The target is the enamine deaminase RidA (YjgF/YER057c/UK114 family) from Dielma fastidiosa.

Target sequence: MIRKIDTKRESSRFVIHQGLAVFTGHISPFADDLRGQSEDILYRYEELMSKFNLKKENIIYYTAYLKDISKADEFNDVWNTWVIRHHEPAGIIVQAVPNQSLPYGDNVQLELSLIVAMEENDVEN

Starting nanobody, numbered sequentially along the chain: QVQLVESGGGSVQAGGSLRLSCAASGSISDFLAMAWFRQAPGKGREGVAVIIGGRTRYDAVKGRFTISQDNAKNTLYLQMNSLKPEDTAMYYCAAEELIQASPSILHFEFTFYWGQGTQVTVSS

Structure prediction before any mutation:
Amino acid sequence: MIRKIDTKRESSRFVIHQGLAVFTGHISPFADDLRGQSEDILYRYEELMSKFNLKKENIIYYTAYLKDISKADEFNDVWNTWVIRHHEPAGIIVQAVPNQSLPYGDNVQLELSLIVAMEENDVEN
Amino acid sequence: QVQLVESGGGSVQAGGSLRLSCAASGSISDFLAMAWFRQAPGKGREGVAVIIGGRTRYDAVKGRFTISQDNAKNTLYLQMNSLKPEDTAMYYCAAEELIQASPSILHFEFTFYWGQGTQVTVSS
Repeated sequence: MIRKIDTKRESSRFVIHQGLAVFTGHISPFADDLRGQSEDILYRYEELMSKFNLKKENIIYYTAYLKDISKADEFNDVWNTWVIRHHEPAGIIVQAVPNQSLPYGDNVQLELSLIVAMEENDVEN
Repeated sequence: QVQLVESGGGSVQAGGSLRLSCAASGSISDFLAMAWFRQAPGKGREGVAVIIGGRTRYDAVKGRFTISQDNAKNTLYLQMNSLKPEDTAMYYCAAEELIQASPSILHFEFTFYWGQGTQVTVSS
């Protein structure tokens, strides 16, 4: 059964199905630069994953939407420091225009989406 | 549903201090995050400070503003020191709550609950 979390008319924050948690994109409205936004988004993911007993080493896929793809190395520096060694997920970095309907102005530089595998005993819950 | 009411705004000379308060209608210890935002005329709303999981994660004005919370009073604070004219803005309190619905459907909004704002004006 598909479990949907933080569901709106158009989308959910994340969805759990068949042992996978699939997250919508997350942004940070607080930091001024890409490094700070990357760190804040990853911290928010840690808090969410902890709440739902999802483990960082079980991230299997990421999609990073960068406003400025020429800064991909800056994102990668933060990401490579954060990700669990030997548990590196598949993923892609692409250039994308931030969602302008949010009230946070135009300083959003990163949106990050994750897919996380669940432990076998947690799938039944 | 959570209601947030800001207070403590006003006019102050540069170099002065103000303390903003945000009273919540529910228990603030259950929020994933609480934050202060500000919006100056003609600009977008920007994050000022945030507490996530009970810990401070961001302070946009680097040591001049301090965010804190008092769970017993269900109140979020922003202590604003060494104020400058560029701090002039409407200040908003925001809160993020993750509420799980039944096992079949989880229904939240991915938006902060927002207060109506309190004006801070810093004269030179």

All structures and outcomes below are model-based predictions, untested by experiment.

## Trial 1: p.Ile52Ala

The starting design is the first template. Its Ile52, in CDR2, rests against the target's helical residues Tyr43, Arg44 and Glu47. Taken alone, p.Ile52Ala is predicted to bind far less tightly than the template. No reliable binding orientation emerges, probably because a methyl group cannot fill the space against this helix.

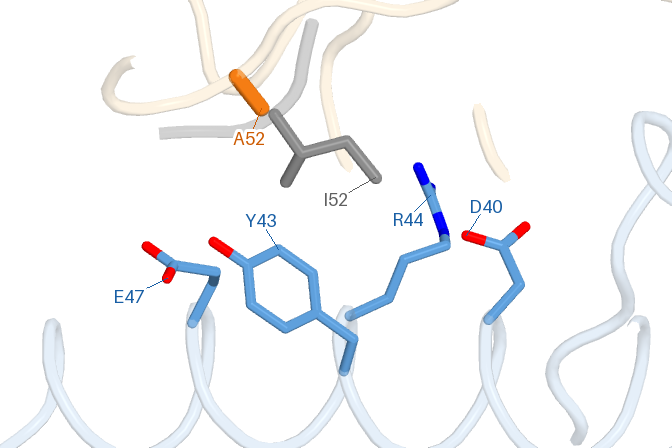
The p.Ile52Ala variant overlaid on the template's pose near target Tyr43, Arg44 and Glu47, with the old side chain gray, the new one orange and target residues blue. These views use one predicted model apiece and draw its polar contacts as dashes; the description keeps to bonds found in a majority of the models.

## Trial 2: p.Phe108Arg

Phe108, in CDR3, touches target Ile5. The p.Phe108Arg variant's predicted binding is on par with the template's. Arginine finds no lasting partner, and binder Phe110 loses its backbone hydrogen bonds to target Asp6 and Lys8. New packing by binder Leu32, Leu98 and Phe112 may compensate.

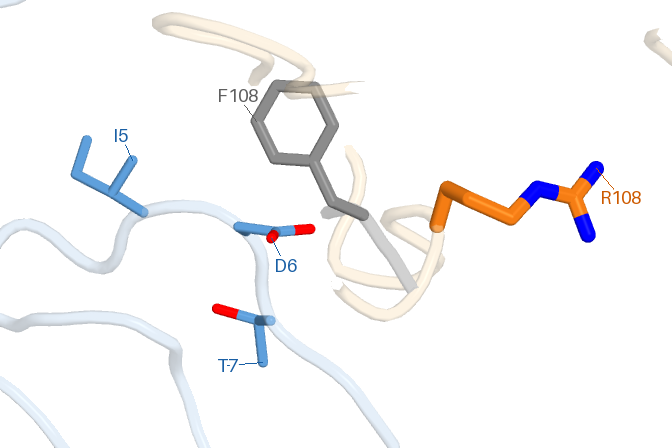
The p.Phe108Arg change beside target Ile5, Asp6 and Thr7.

## Trial 3: p.Tyr58Arg

Tyr58, in CDR2, lies against target Phe30 and Ala31 and hydrogen-bonds to the Phe30 backbone. The forecast for p.Tyr58Arg is a gain in affinity, and the variant becomes the template. Arginine still touches target Phe30, hydrogen-bonds to the Gly36 backbone and forms salt bridges with Glu39 and Asp40. A long, positive side chain appears well matched to this acidic stretch of helix.

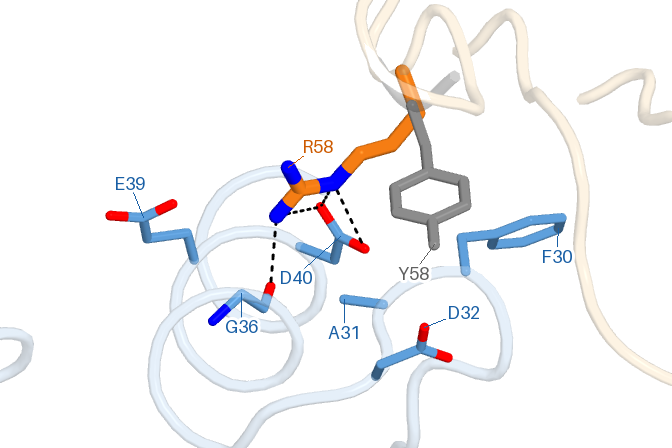
The p.Tyr58Arg change among target Phe30, Gly36, Glu39 and Asp40.

## Trial 4: p.Leu98Met

Leu98, in CDR3, sits against target Lys51 and Phe52. In the model, p.Leu98Met hurts binding. The binder shifts and its Phe112 reaches target Tyr104, but methionine holds no stable contact. Leucine's compact, branched shape may fit here better than a flexible chain.

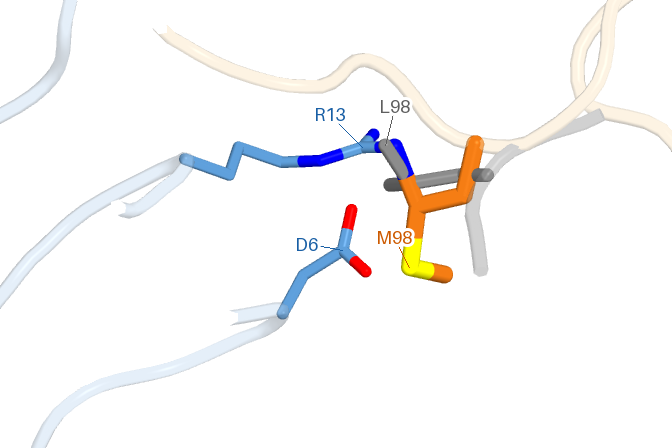
The p.Leu98Met change near target Asp6 and Arg13, with the template overlaid on the new pose.

## Trial 5: p.Arg57His

Arg57, in CDR2, contacts target Glu39, Asp40 and Tyr43, forming a salt bridge with Asp40. By itself, p.Arg57His is expected to bind far more tightly, and it is carried forward as the template. Histidine hydrogen-bonds to target Asp40 and lies against Tyr43, while the binder repositions and its Glu96 loses a salt bridge to target Arg13. A compact polar ring may serve Asp40 without competing with the neighboring binder Arg58, although the shift complicates that reading.

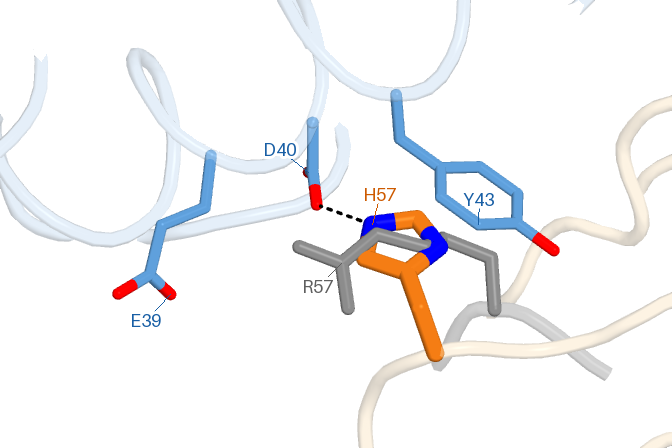
The p.Arg57His change beside target Glu39, Asp40 and Tyr43.

## Trial 6: p.Glu109Gln

Glu109, in CDR3, only grazes target Lys8, Ser11 and Arg13. For p.Glu109Gln, computed binding is weaker than the template's. Glutamine settles against target Thr7 in an altered pose, where binder His57 reaches target Glu39 and binder Glu96 regains target Arg13. Despite those additions, removing a negative charge near basic target residues may be costly.

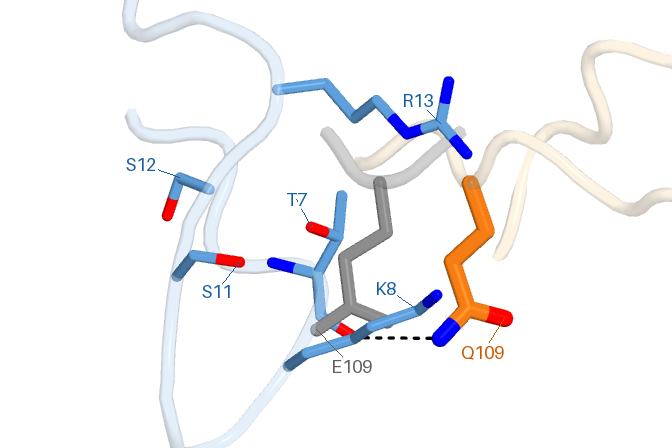
The p.Glu109Gln change near target Thr7, Lys8, Ser11 and Arg13.

## Trial 7: p.Arg58Val

In the current template, Arg58 touches target Ala31 and forms a salt bridge with Asp40. The likely result of p.Arg58Val is a large loss in predicted affinity. Valine merely brushes target Ala31, Asp32, Asp33 and Gly36, and the displaced binder loses the backbone hydrogen bond from its Gly47 to target Pro29. Valine seems to lack both the reach and the charge to engage target Asp40.

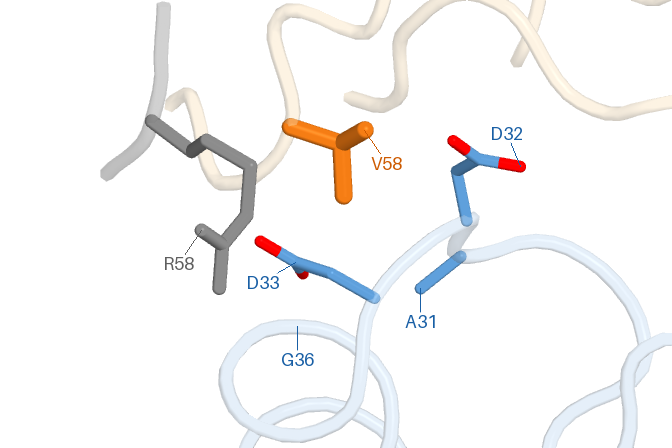
The p.Arg58Val change near target Ala31, Asp32 and Gly36, with the template overlaid on the new pose.

## Trial 8: p.Leu106Glu

Leu106, in CDR3, packs against the target's strand residue Ile16, and their backbones share a hydrogen bond. The p.Leu106Glu change leaves modelled binding essentially unaltered. In a rearranged pose, glutamate forms a salt bridge with target Arg3 instead. Binder Phe37 leaves target Pro29, while binder His57, Glu96 and Phe110 add contacts, so gains and losses plausibly cancel.

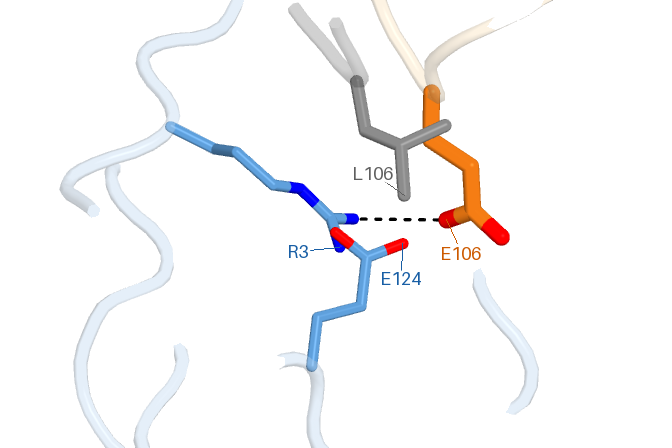
The p.Leu106Glu change near target Arg3 and Glu124, with the template overlaid on the new pose.

## Trial 9: p.Arg58His

This change replaces the binder arginine that meets target Ala31 and Asp40. On its own, p.Arg58His is predicted to bind far less tightly than the template. Histidine touches target Ala31, Gly36 and Asp40 but forms no salt bridge. The pose moves, restoring binder Glu96's link to target Arg13 but breaking binder His57's hydrogen bond to target Asp40. A shorter, mostly neutral ring is apparently no substitute for arginine's charge.

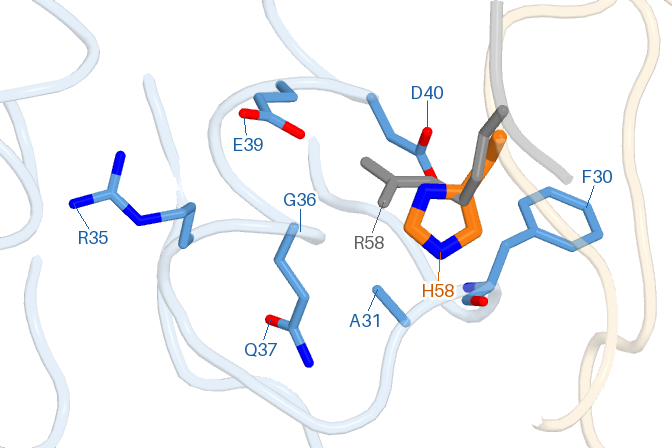
The p.Arg58His change among target Ala31, Gly36 and Asp40.

## Trial 10: p.Arg58Ile

Here a hydrophobic residue replaces Arg58, the binder's partner for target Ala31 and Asp40. The p.Arg58Ile variant's computed binding is much weaker than the template's. Isoleucine lies against target Phe30 and Asp40, and the shifted binder's Phe108 and Phe110 pick up target Asp6. Tyrosine, valine, histidine and isoleucine all trail arginine here, suggesting that the salt bridge matters more than packing.

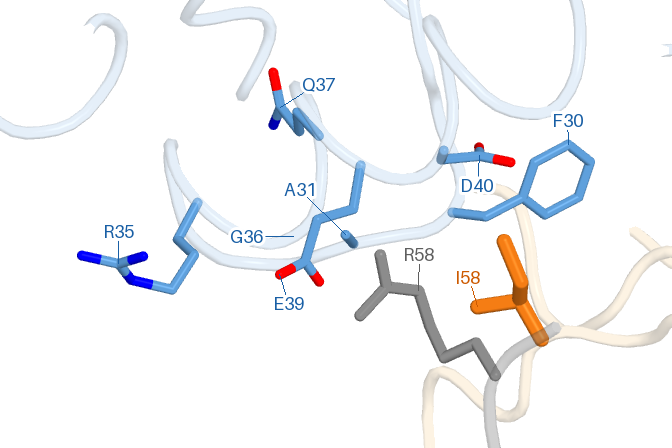
The p.Arg58Ile change beside target Phe30 and Asp40.

## Trial 11: p.Phe110Tyr

Phe110, in CDR3, nestles among target Ser12, Arg13, Phe14, His26, Arg44 and Leu48. The prediction for p.Phe110Tyr is no real difference in affinity. Tyrosine packs against target Arg13, His26 and Leu48 and adds a hydrogen bond to His26, which may offset the packing it gives up.

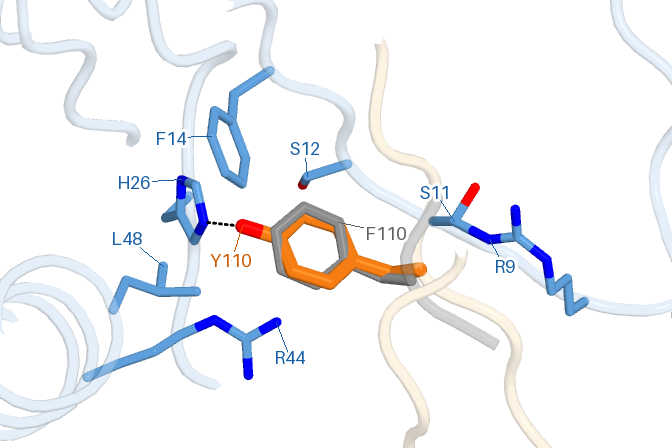
The p.Phe110Tyr change among target Phe14, His26, Arg44 and Leu48.

## Trial 12: p.Leu98Phe

Binder Leu98 now rests on target Phe52. In the model, p.Leu98Phe weakens binding. The ring keeps target Phe52 and adds Ile5, while the binder shifts and its Glu96 recovers target Arg13. These contacts do not explain the loss, but with methionine also faring worse, the position seems sensitive to shape as well as hydrophobicity.

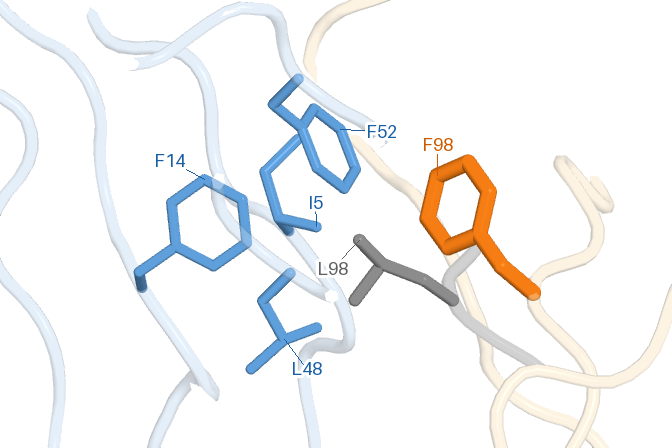
The p.Leu98Phe change near target Ile5, Phe14 and Phe52.

## Trial 13: p.Phe110His

A polar ring replaces binder Phe110 in the site formed by target Ser12, Arg13, Phe14, His26, Arg44 and Leu48. Taken alone, p.Phe110His is expected to bind about as tightly as the template. Histidine touches target Ser12 and hydrogen-bonds to its backbone. As with tyrosine, a polar interaction may make up for reduced packing.

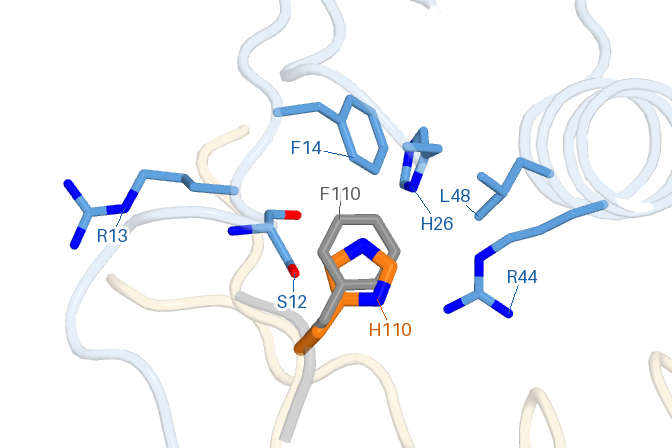
The p.Phe110His change near target Ser12, Phe14 and His26.

## Trial 14: p.Glu96Arg

Glu96, in CDR3, forms a salt bridge with target Arg44. For p.Glu96Arg, predicted binding is far weaker than the template's. The model cannot place the binder with confidence. Reversing the charge probably turns attraction to target Arg44 into repulsion, and the larger side chain may add crowding.

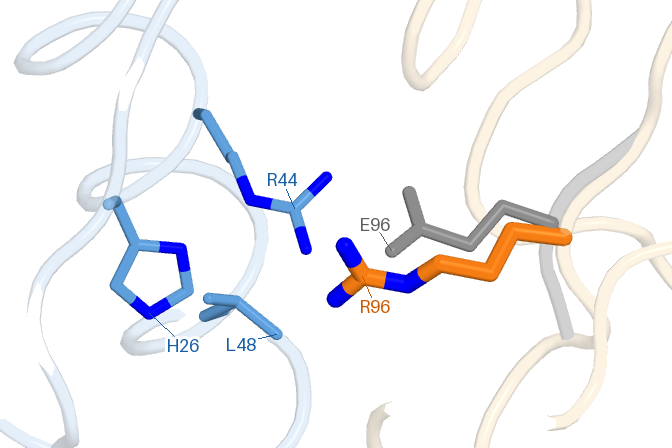
The p.Glu96Arg variant overlaid on the template's pose near target His26, Arg44 and Leu48.

## Trial 15: p.Glu109Asp

This change shortens binder Glu109, which lies at the fringe of target Lys8, Ser11 and Arg13. Computed affinity for p.Glu109Asp is probably no different from the template's. Aspartate forms a salt bridge with target Arg13, without a net benefit. Set beside the glutamine variant, this suggests that negative charge matters more here than length.

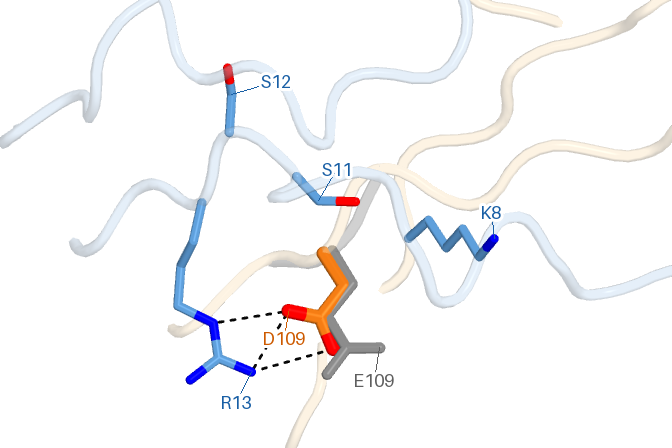
The p.Glu109Asp change near target Lys8, Ser11 and Arg13.

## Trial 16: p.Leu32Phe

Leu32, in CDR1, lies against target Glu47 and Leu48. In the model, p.Leu32Phe helps binding, and the variant becomes the template. With a shift in pose, phenylalanine keeps those partners and also reaches target Arg44. The broader ring likely covers more of the helix, including the nonpolar stems of its charged side chains.

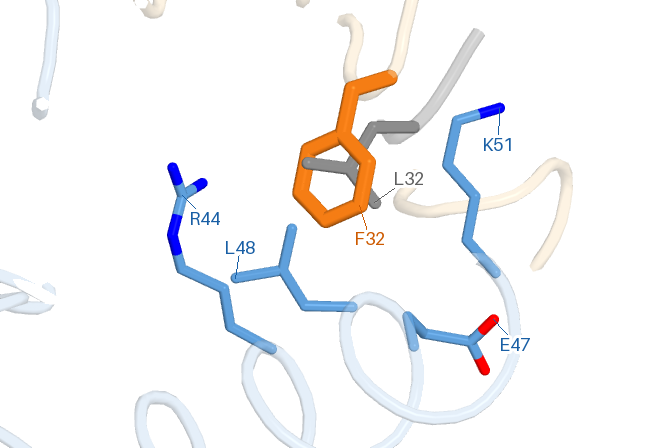
The p.Leu32Phe change beside target Arg44, Glu47 and Leu48.

## Trial 17: p.Leu106Val

Binder Leu106 still meets target Ile16 through both packing and a backbone hydrogen bond. By itself, p.Leu106Val is predicted to bind about as tightly as the template. Valine preserves both interactions. Since glutamate was also tolerated, through different contacts, side-chain identity seems to matter little here.

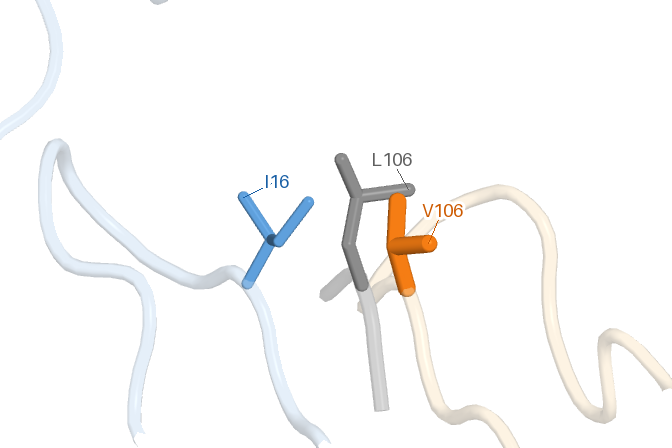
The p.Leu106Val change beside target Ile16.

## Trial 18: p.Phe110Asn

In this template, binder Phe110 packs against target Ser11, Ser12, Phe14, His26 and Leu48, with a backbone hydrogen bond to Ser11. The p.Phe110Asn variant's modelled binding is weaker than the template's. The binder moves, and asparagine is left touching only target Arg13. Tyrosine and histidine were tolerated on the previous template, so the site appears to prefer an aromatic ring.

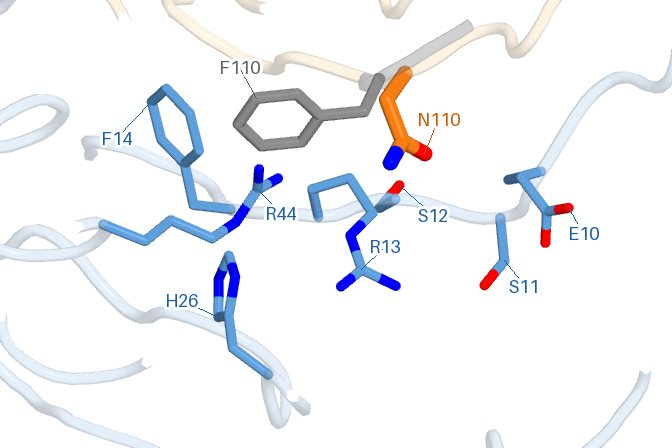
The p.Phe110Asn change near target Ser11, Arg13, Phe14 and His26.

## The resulting design

The best design is the variant from trial 16, p.Leu32Phe + p.Arg57His + p.Tyr58Arg. It is predicted to bind far better than the starting nanobody, with a confidently modelled interface.

Final sequence: QVQLVESGGGSVQAGGSLRLSCAASGSISDFFAMAWFRQAPGKGREGVAVIIGGRTHRDAVKGRFTISQDNAKNTLYLQMNSLKPEDTAMYYCAAEELIQASPSILHFEFTFYWGQGTQVTVSS

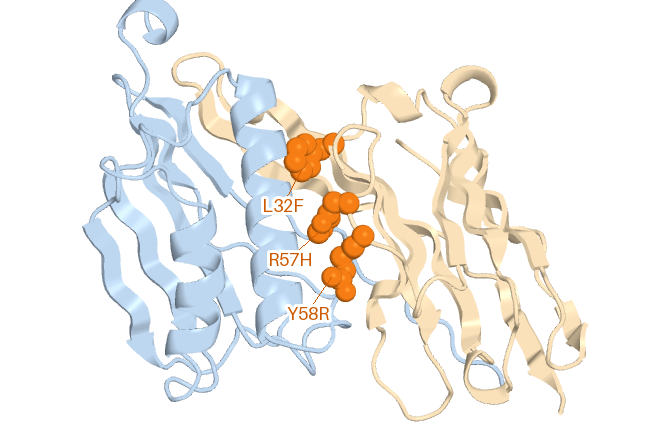
The final complex, with the target pale blue, the binder pale orange and the side chains changed from the start shown as orange spheres.

## What the target wants from a binder

The predictions favor a binder that complements the target's helical face from Asp40 to Leu48. Target Asp40 is best served by arginine at binder position 58 and histidine at 57, and target Arg44 by glutamate at 96. Binder Ile52 and Phe32 supply hydrophobic bulk across target Tyr43, Arg44, Glu47 and Leu48.

Elsewhere in CDR3, the predictions favor leucine at 98 against target Phe52, an acidic residue at 109, and an aromatic ring at 110 near target Phe14 and His26. Binder positions 106 and 108 tolerate the changes tried, although in the final model their backbones pair with the target strand at Ile16 and Phe14. Binder Ala35, Phe37, Val50 and Trp114 cover target Pro29, Phe30 and Tyr104 between them, but were never varied.

The changes to avoid, according to the predictions, are shrinking binder position 52, giving up the positive charge at 58 and reversing the charge at 96. Smaller penalties follow methionine or phenylalanine at 98, glutamine at 109 and asparagine at 110. An added contact is no guarantee of better predicted binding, especially when the whole binder moves to make it.